Target, the J domain of the chaperone DnaJ from Thermotoga sp.: DYYEILGVPRDATQEEIKRAYKRLVKEWHPDRHPENRKEAEQRFKEIQEAYEVLSDPQKRAMYDRFG

Starting binder, a nanobody (VHH): EVQLVESGGGLVQPGGSLTLSCAASGFTDDDNLMAWYRQAPGKKRELVAAISNSGATFYMDSVKGRFTISRDNAKNSVYLQMNSLRAEDTAVYYCARIERKFFRASSWGQGTLVTVSS

Modelled complex:
């Protein structure tokens, strides 16, 4: 669930989604996790994928309808 | 490779109706959405309606109640019935195949022009 990945509610505003994204990409940047780089890269990728859909209102509307 | 060919565009008076068709070929994956988008002069291409392979539909508010998207899987075709047309519906209409994972258009048609004018 993309909302769970970004840690925002389903009624989150676009500003809340952008803020959550910026925080999470900073937190999970692979350079900050040298001991767990591969895991951080996977988490970073998942965060970027969730944001691609949820940050675009038309893609988000389709996601909400079609899953 | 998916190929999409739109047809049915034309000149129509306000309040009129028009049916757009999209013939799809080359698809082998039934996990995709089909959608109609439109682009008016000087504006971004915008979603109009979408339909899943099982027939579930989605409409943008601007067209809800006036437009109906449908598909015929046996003919690999998607349709947009447009009723109660208004001048602001004037645009080039595009059929698109949308991948469900990221809702990206993976294929586009060349477009069909709809002009709503007196």
């Amino acid at each position: 669930d993309y909302y769970e990945i970004l840690g925002v509610p389903r009624d989150a505003t676009q500003e809340e989604i952008k803020r959550a994204y910026k925080r999470l990409v900073k937190e999970w940047h692979p350079d900050r996790h040298p001991e767990n780089r591969k895991e951080a890269e996977q988490r970073f990728k998942e965060i970027q994928e969730a944001y691609e859909v949820l940050s675009d209102p038309q893609k988000r509307a389709m996601y909400d309808r079609f899953g | 490779e998916v190929q999409l060919v739109e047809s049915g565009g034309g000149l129509v008076q306000p309040g009129g109706s028009l049916t757009l068709s999209c013939a799809a070929s080359g698809f082998t994956d039934d996990d995709n959405l089909m959608a109609w988008y439109r682009q008016a002069p000087g504006k971004k291409r915008e979603l109009v309606a979408a339909i899943s392979n099982s027939g579930a539909t989605f409409y943008m508010d601007s067209v809800k109640g006036r437009f109906t998207i449908s598909r015929d899987n046996a003919k690999n075709s998607v349709y947009l019935q447009m009723n109660s047309l208004r001048a602001e519906d004037t645009a080039v209409y595009y059929c698109a195949r949308i991948e469900r994972k990221f809702f990206r258009a993976s294929s586009w048609g060349q477009g069909t022009l709809v002009t709503v004018s007196s």

The site was a largely helical surface of the target, made up of Y2, E49, E52, V53, Q58, K59, A61, M62, Y63, R65 and F66, along with the loop residue G67. Residues are numbered sequentially along each chain, not by an antibody scheme. The structures were predicted, and every binding outcome was computed from their interfaces rather than measured.

## Trial 1: I98V

The change I98V, in CDR3 of the starting nanobody, left predicted binding about the same. Isoleucine rested against target M62, and valine, one carbon smaller, still reached it. The starting sequence remained the working design, the best so far and the basis for the next trial.

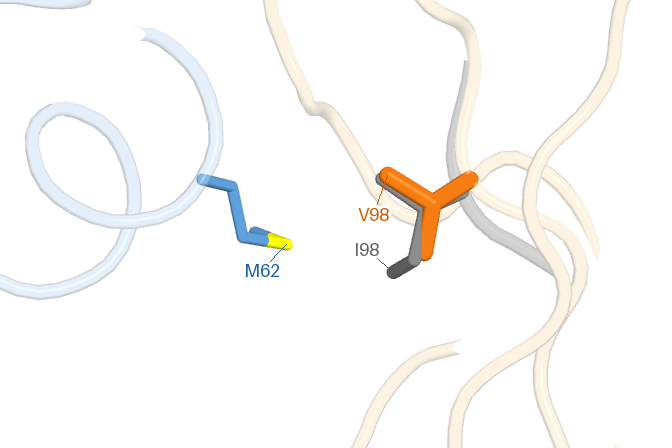
I98V beside target M62, with the old side chain in gray, the new one in orange and the target in blue. Dashes in these pictures mark polar contacts in a single prediction; the description keeps to bonds found in a majority of the models.

## Trial 2: F58L

F58L, in CDR2, was predicted to strengthen binding. The phenylalanine had lain against target A61, R65 and F66, and leucine kept those neighbors while also reaching M62. A branched aliphatic side chain may have fitted this patch more closely than a flat ring, despite being smaller. F58L entered the working design.

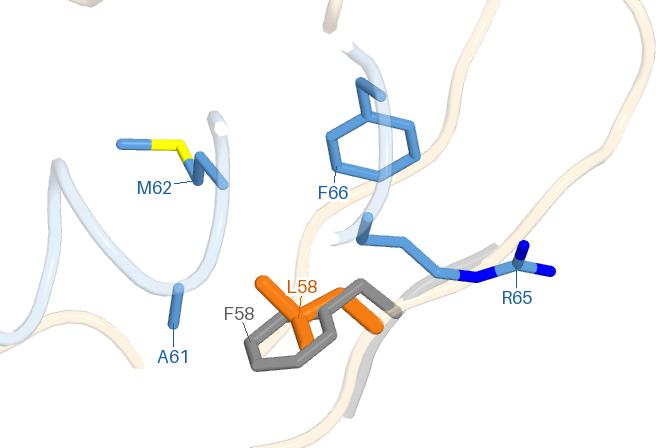
F58L with target A61, M62, R65 and F66.

## Trial 3: I51M

The calculation was indifferent to I51M in CDR2. Isoleucine only grazed target F66, and the more flexible methionine did likewise, so the position appeared to offer little access to the target. The change was not kept.

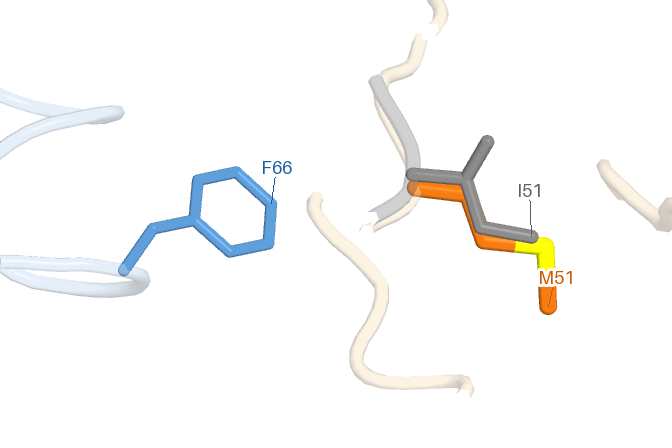
I51M with target F66.

## Trial 4: L33N and A56V

Together, L33N in CDR1 and A56V in CDR2 were computed to be unfavorable. Both positions still touched target F66, and V56 also reached target R65. Elsewhere, binder F103 gained contact with F66, but binder L47 lost target M62, and binder R100 lost its hydrogen bond to the F66 backbone.

A polar amide may have been a poorer partner than leucine for the aromatic ring, although the pairing left open which change was responsible. Neither was kept.

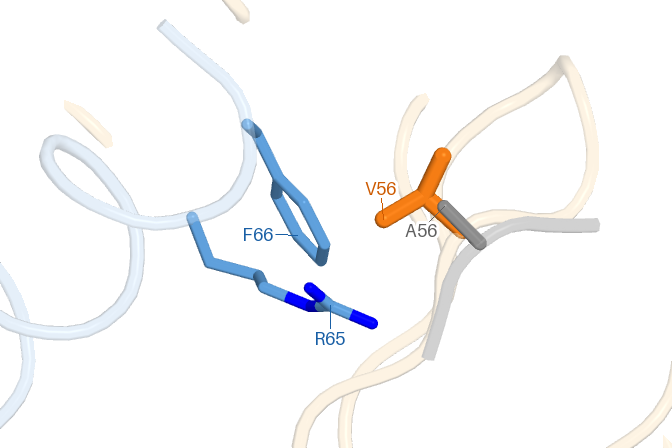
A56V with target R65 and F66.

## Trial 5: T57M

With T57M in CDR2, predicted binding hardly moved. Threonine and methionine both made a backbone hydrogen bond to target R65. A bond made through the main chain can often survive a new side chain, which probably explained the tolerance. The working design retained T57.

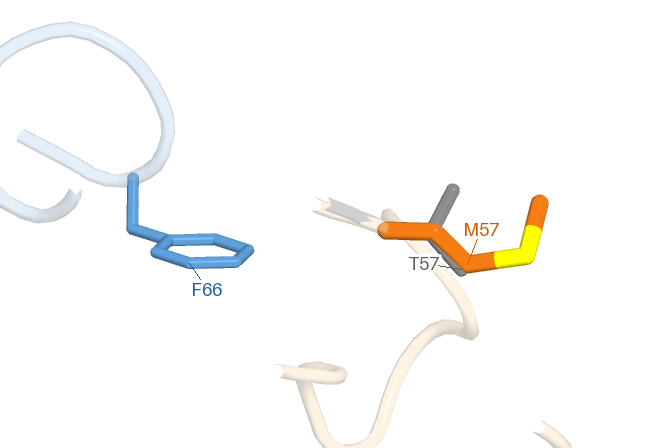
T57M with target F66.

## Trial 6: S52Q

S52Q, in CDR2, was computed to be neutral. Serine sat against target F66, and the longer glutamine did too, with no new hydrogen bond to the target from its amide. The extra reach apparently added little, and serine stayed.

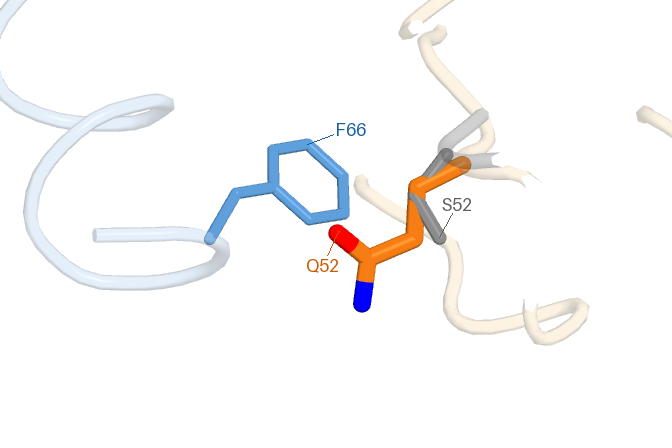
S52Q with target F66.

## Trial 7: A56R

The CDR2 change A56R was neither favored nor disfavored by the calculation. Alanine had touched target F66, whereas arginine lay along target R65 and hydrogen-bonded to its backbone. This also brought two positive charges close together, and their repulsion may have offset the new bond. The change was set aside.

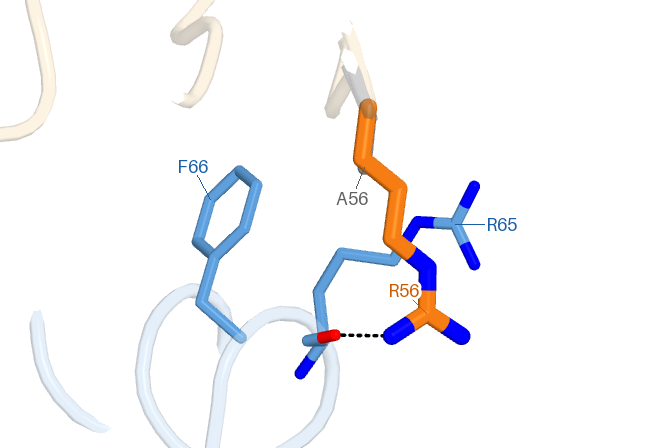
A56R with target R65 and F66.

## Trial 8: L33I

L33I, in CDR1, had little effect on predicted binding. Both isomers leaned against target F66, suggesting that the contact did not depend on where the hydrophobic side chain branched. The working design kept leucine.

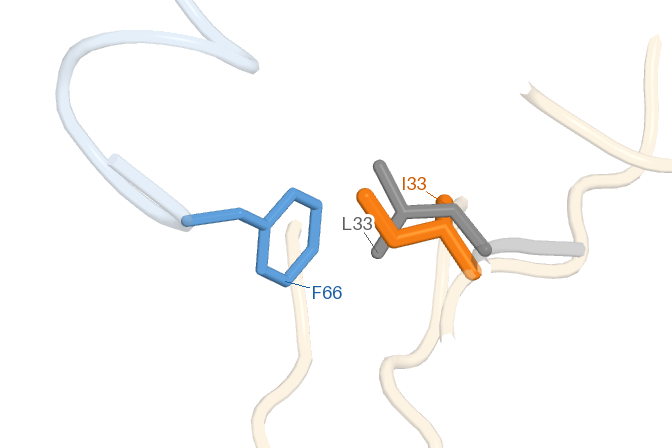
L33I with target F66.

## Trial 9: A50G

A50G, in CDR2, came out about even with the working design in the calculation. The alanine methyl group had met target F66, and glycine left only a glancing contact. That methyl therefore seemed to contribute little, but removing it brought no benefit, and alanine stayed.

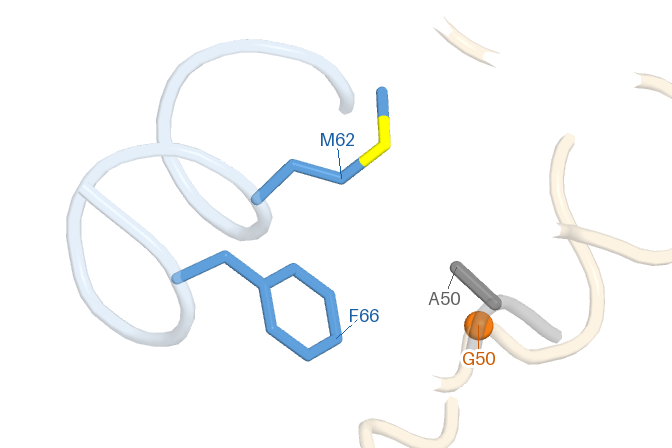
A50G with target M62 and F66.

## Trial 10: T57A

The computed effect of T57A in CDR2 was negligible. Alanine preserved the backbone hydrogen bond to target R65, as methionine had. With both a longer and a shorter replacement tolerated, this position appeared to work mainly through its main chain. The change was not carried forward.

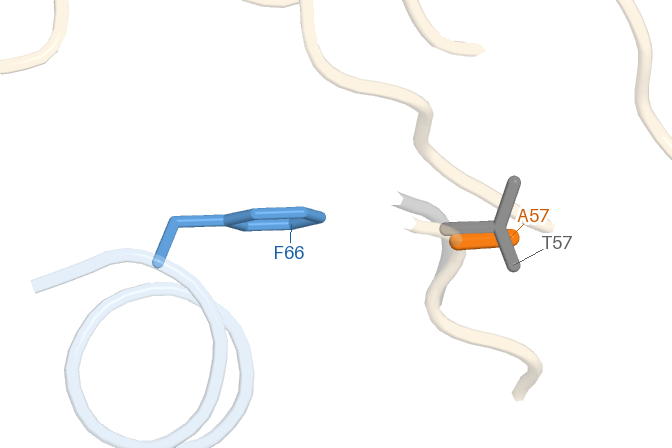
T57A with target F66.

## Trial 11: A50Y and R100Y

Combining A50Y in CDR2 with R100Y in CDR3 was predicted to weaken binding greatly. Beforehand, A50 had touched target F66 and R100 had hydrogen-bonded to its backbone. The variant could not be placed reliably on the target, so its contacts offered no explanation.

A tyrosine ring may have been too large for the space alanine occupied, but the loss of the arginine could also have mattered. Both changes were discarded.

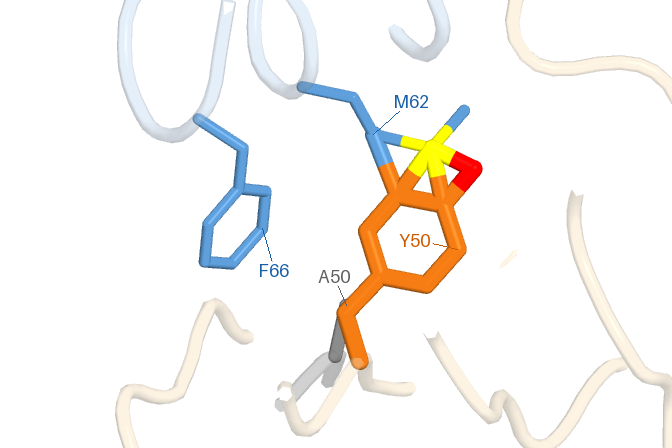
A50Y with target M62 and F66.

## Trial 12: S52I and R104N

The calculation favored S52I in CDR2 paired with R104N in CDR3. Binder I52 touched target F66 as serine had, now with a larger hydrophobic surface. Binder R104 had formed a salt bridge with target E52 while sitting near the like charge of target K59. The neutral N104 gave up that bridge and hydrogen-bonded to K59, and binder K101 gained a salt bridge with target E49.

Better coverage of the ring, relief of repulsion and the new salt bridge were all plausible contributors, so neither change could be credited alone. Both joined F58L in the working design.

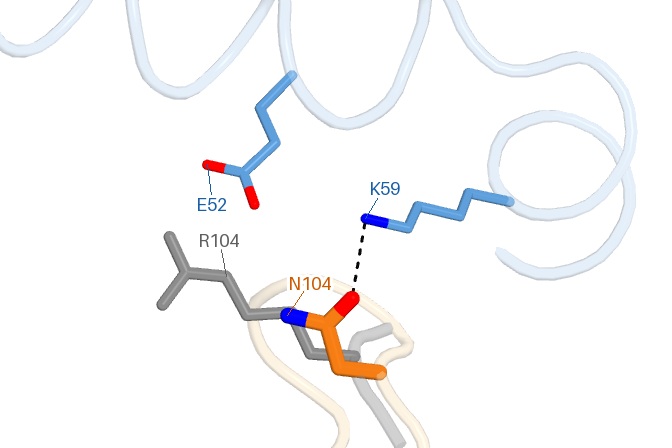
R104N with target E52 and K59.

## Trial 13: F102L

F102L, in CDR3, was computed to be favorable. Leucine contacted target E49, E52 and V53, just as phenylalanine had in the working design. The difference appeared nearby, where binder N104 gained a hydrogen bond to target E52. The smaller side chain may have let the loop settle into a better position for that bond, an example of why a residue's neighbors deserve a look. F102L was carried forward.

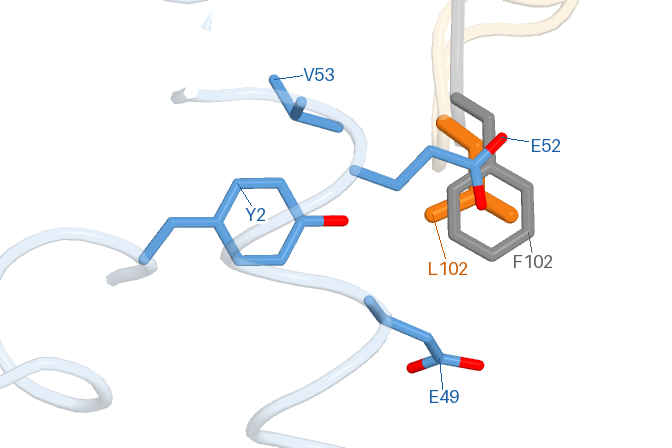
F102L with target Y2, E49, E52 and V53.

## Trial 14: A50L

A50L, in CDR2, was disfavored by the calculation. Leucine reached target M62 in addition to F66, which alanine had already touched. Around it, however, binder L33 lost target F66, binder L58 lost target R65, and binder I98 lost target M62.

The larger residue probably crowded its neighbors off the target. A size limit here would also fit the tolerance of glycine and the result for the tyrosine pair. Alanine was retained.

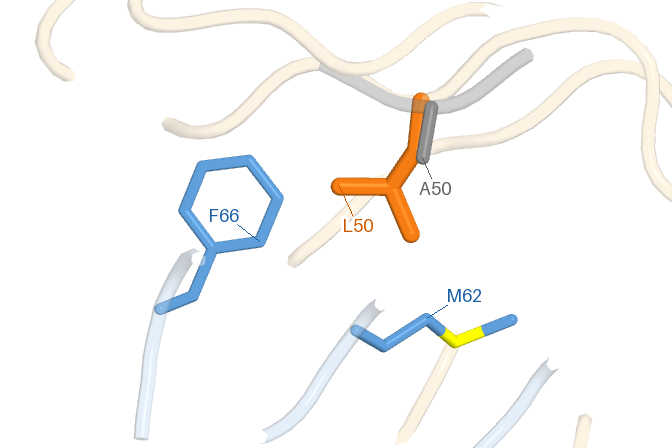
A50L with target M62 and F66.

## Trial 15: A56D and K101R

A56D in CDR2 and K101R in CDR3 together left predicted binding essentially unchanged. A56 by now only brushed target R65 and F66, and aspartate formed a salt bridge with R65. R101 reproduced the lysine's backbone hydrogen bond to target Y2 and its salt bridge with target E49.

Charged groups must shed some water to pair, a cost that may have cancelled the benefit of the added bridge. Neither change was adopted.

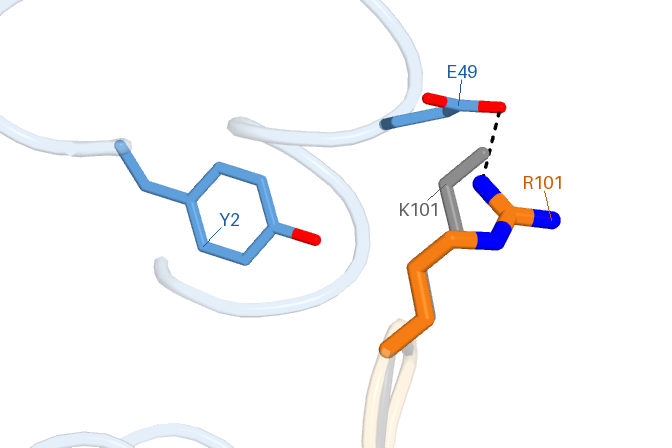
K101R with target Y2 and E49.

## Trial 16: A56V and F103H

The pairing of A56V in CDR2 with F103H in CDR3 was computed to be strongly unfavorable. Valine made fuller contact with target R65 and F66 than alanine had. F103 had nestled among target V53, K59, M62 and Y63. Histidine lost V53, kept the others and added a hydrogen bond to the backbone of target G67.

A smaller, more polar ring probably suited this largely hydrophobic pocket poorly. Still, A56V had now appeared in two disfavored pairs and never alone, so it could not be cleared. Both changes were dropped.

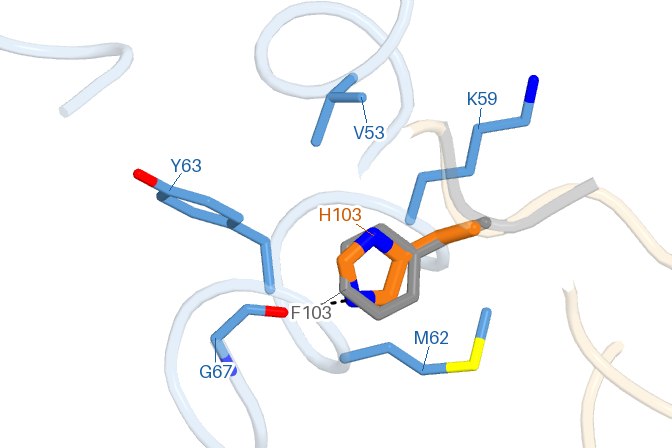
F103H with target V53, K59, M62, Y63 and G67.

## Trial 17: L33V and T57A

The calculation showed no clear preference when L33V in CDR1 was combined with T57A in CDR2. Valine maintained leucine's contact with target F66, and alanine again preserved the backbone hydrogen bond to target R65. This agreed with the earlier single changes at both positions. The working design stayed as it was.

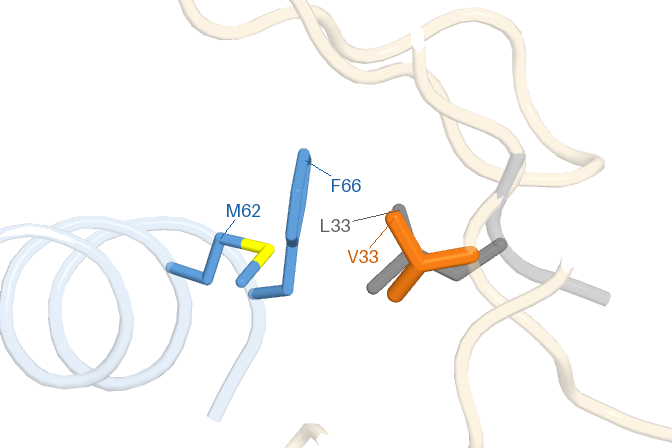
L33V with target M62 and F66.

## Trial 18: N104R and S106D

N104R and S106D, both in CDR3, were jointly computed to be neutral. Restoring arginine traded the asparagine's hydrogen bonds to target E52 and K59 for a salt bridge with E52 and a positive charge near K59. Neither serine nor aspartate at binder position 106 engaged the target consistently.

The two arrangements at position 104 may have been of similar worth, which cautioned against crediting trial 12 to R104N alone, although S106D could have masked a difference. Neither change was kept.

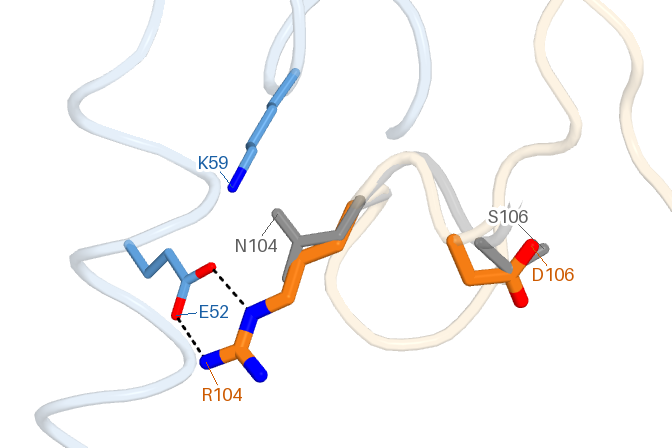
N104R and S106D with target E52 and K59.

## Trial 19: F103I

F103I, in CDR3, was predicted to weaken binding sharply. Isoleucine still touched target V53, K59, M62 and Y63, and the only contact lost was between binder I98 and target M62. The contacts alone hardly explained so large an effect.

Phenylalanine's broad ring probably filled the pocket in a way that neither isoleucine nor histidine could match. Made alone, this change showed that a hydrophobic side chain was not in itself enough for the calculation. F103 was retained.

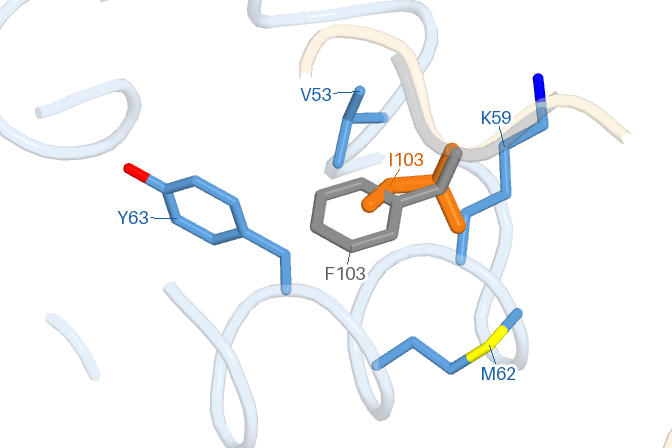
F103I with target V53, K59, M62 and Y63.

## The resulting design

The best design overall was: EVQLVESGGGLVQPGGSLTLSCAASGFTDDDNLMAWYRQAPGKKRELVAAIINSGATLYMDSVKGRFTISRDNAKNSVYLQMNSLRAEDTAVYYCARIERKLFNASSWGQGTLVTVSS

It carried F58L, S52I, R104N and F102L. The calculation favored it by a wide margin over the starting nanobody, and its interface was predicted with confidence.

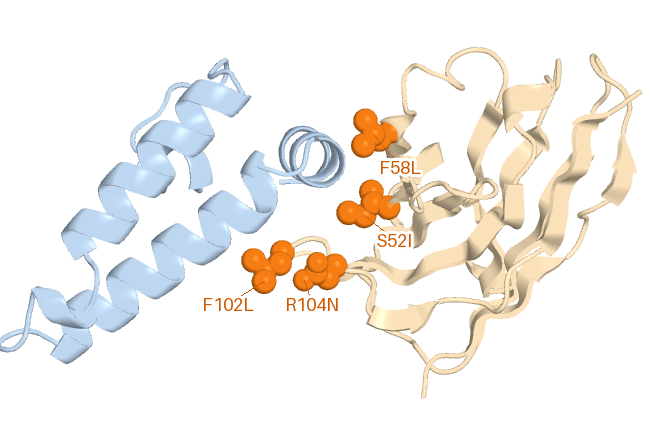
The whole final complex, with the target in pale blue, the binder in pale orange and the side chains changed by S52I, F58L, F102L and R104N as orange spheres.

## What this target wanted from a binder

The predictions favored a close hydrophobic fit around target M62 and F66. Binder L33, A50, I52 and L58 surrounded F66, while L58, I98 and framework L47 covered M62. Leucine was preferred to phenylalanine at binder position 58, and also at 102, which faced target E49, E52 and V53. Position 103, by contrast, called for phenylalanine in the pocket lined by target V53, K59, M62 and Y63. Binder positions 33 and 98 accepted similar aliphatic residues, and position 50 did best when small.

Polar contacts framed this core. Binder L47, T57 and K101 made backbone hydrogen bonds to target Q58, R65 and Y2, respectively, and binder R100 bonded to the backbone of target F66. Either lysine or arginine at binder position 101 paired with target E49. Asparagine at 104 bonded to both target E52 and K59, though its advantage over arginine was not established. The changes tried at binder positions 51 and 57 brought no predicted gain, nor did the designs with a charge at 56.

The predictions argued most clearly against replacing binder F103 or adding bulk at position 50. They argued more tentatively against L33N, A56V and R100Y, which were seen only in pairs. Overall, they favored side chains that fitted the available space and left their neighbors' contacts intact.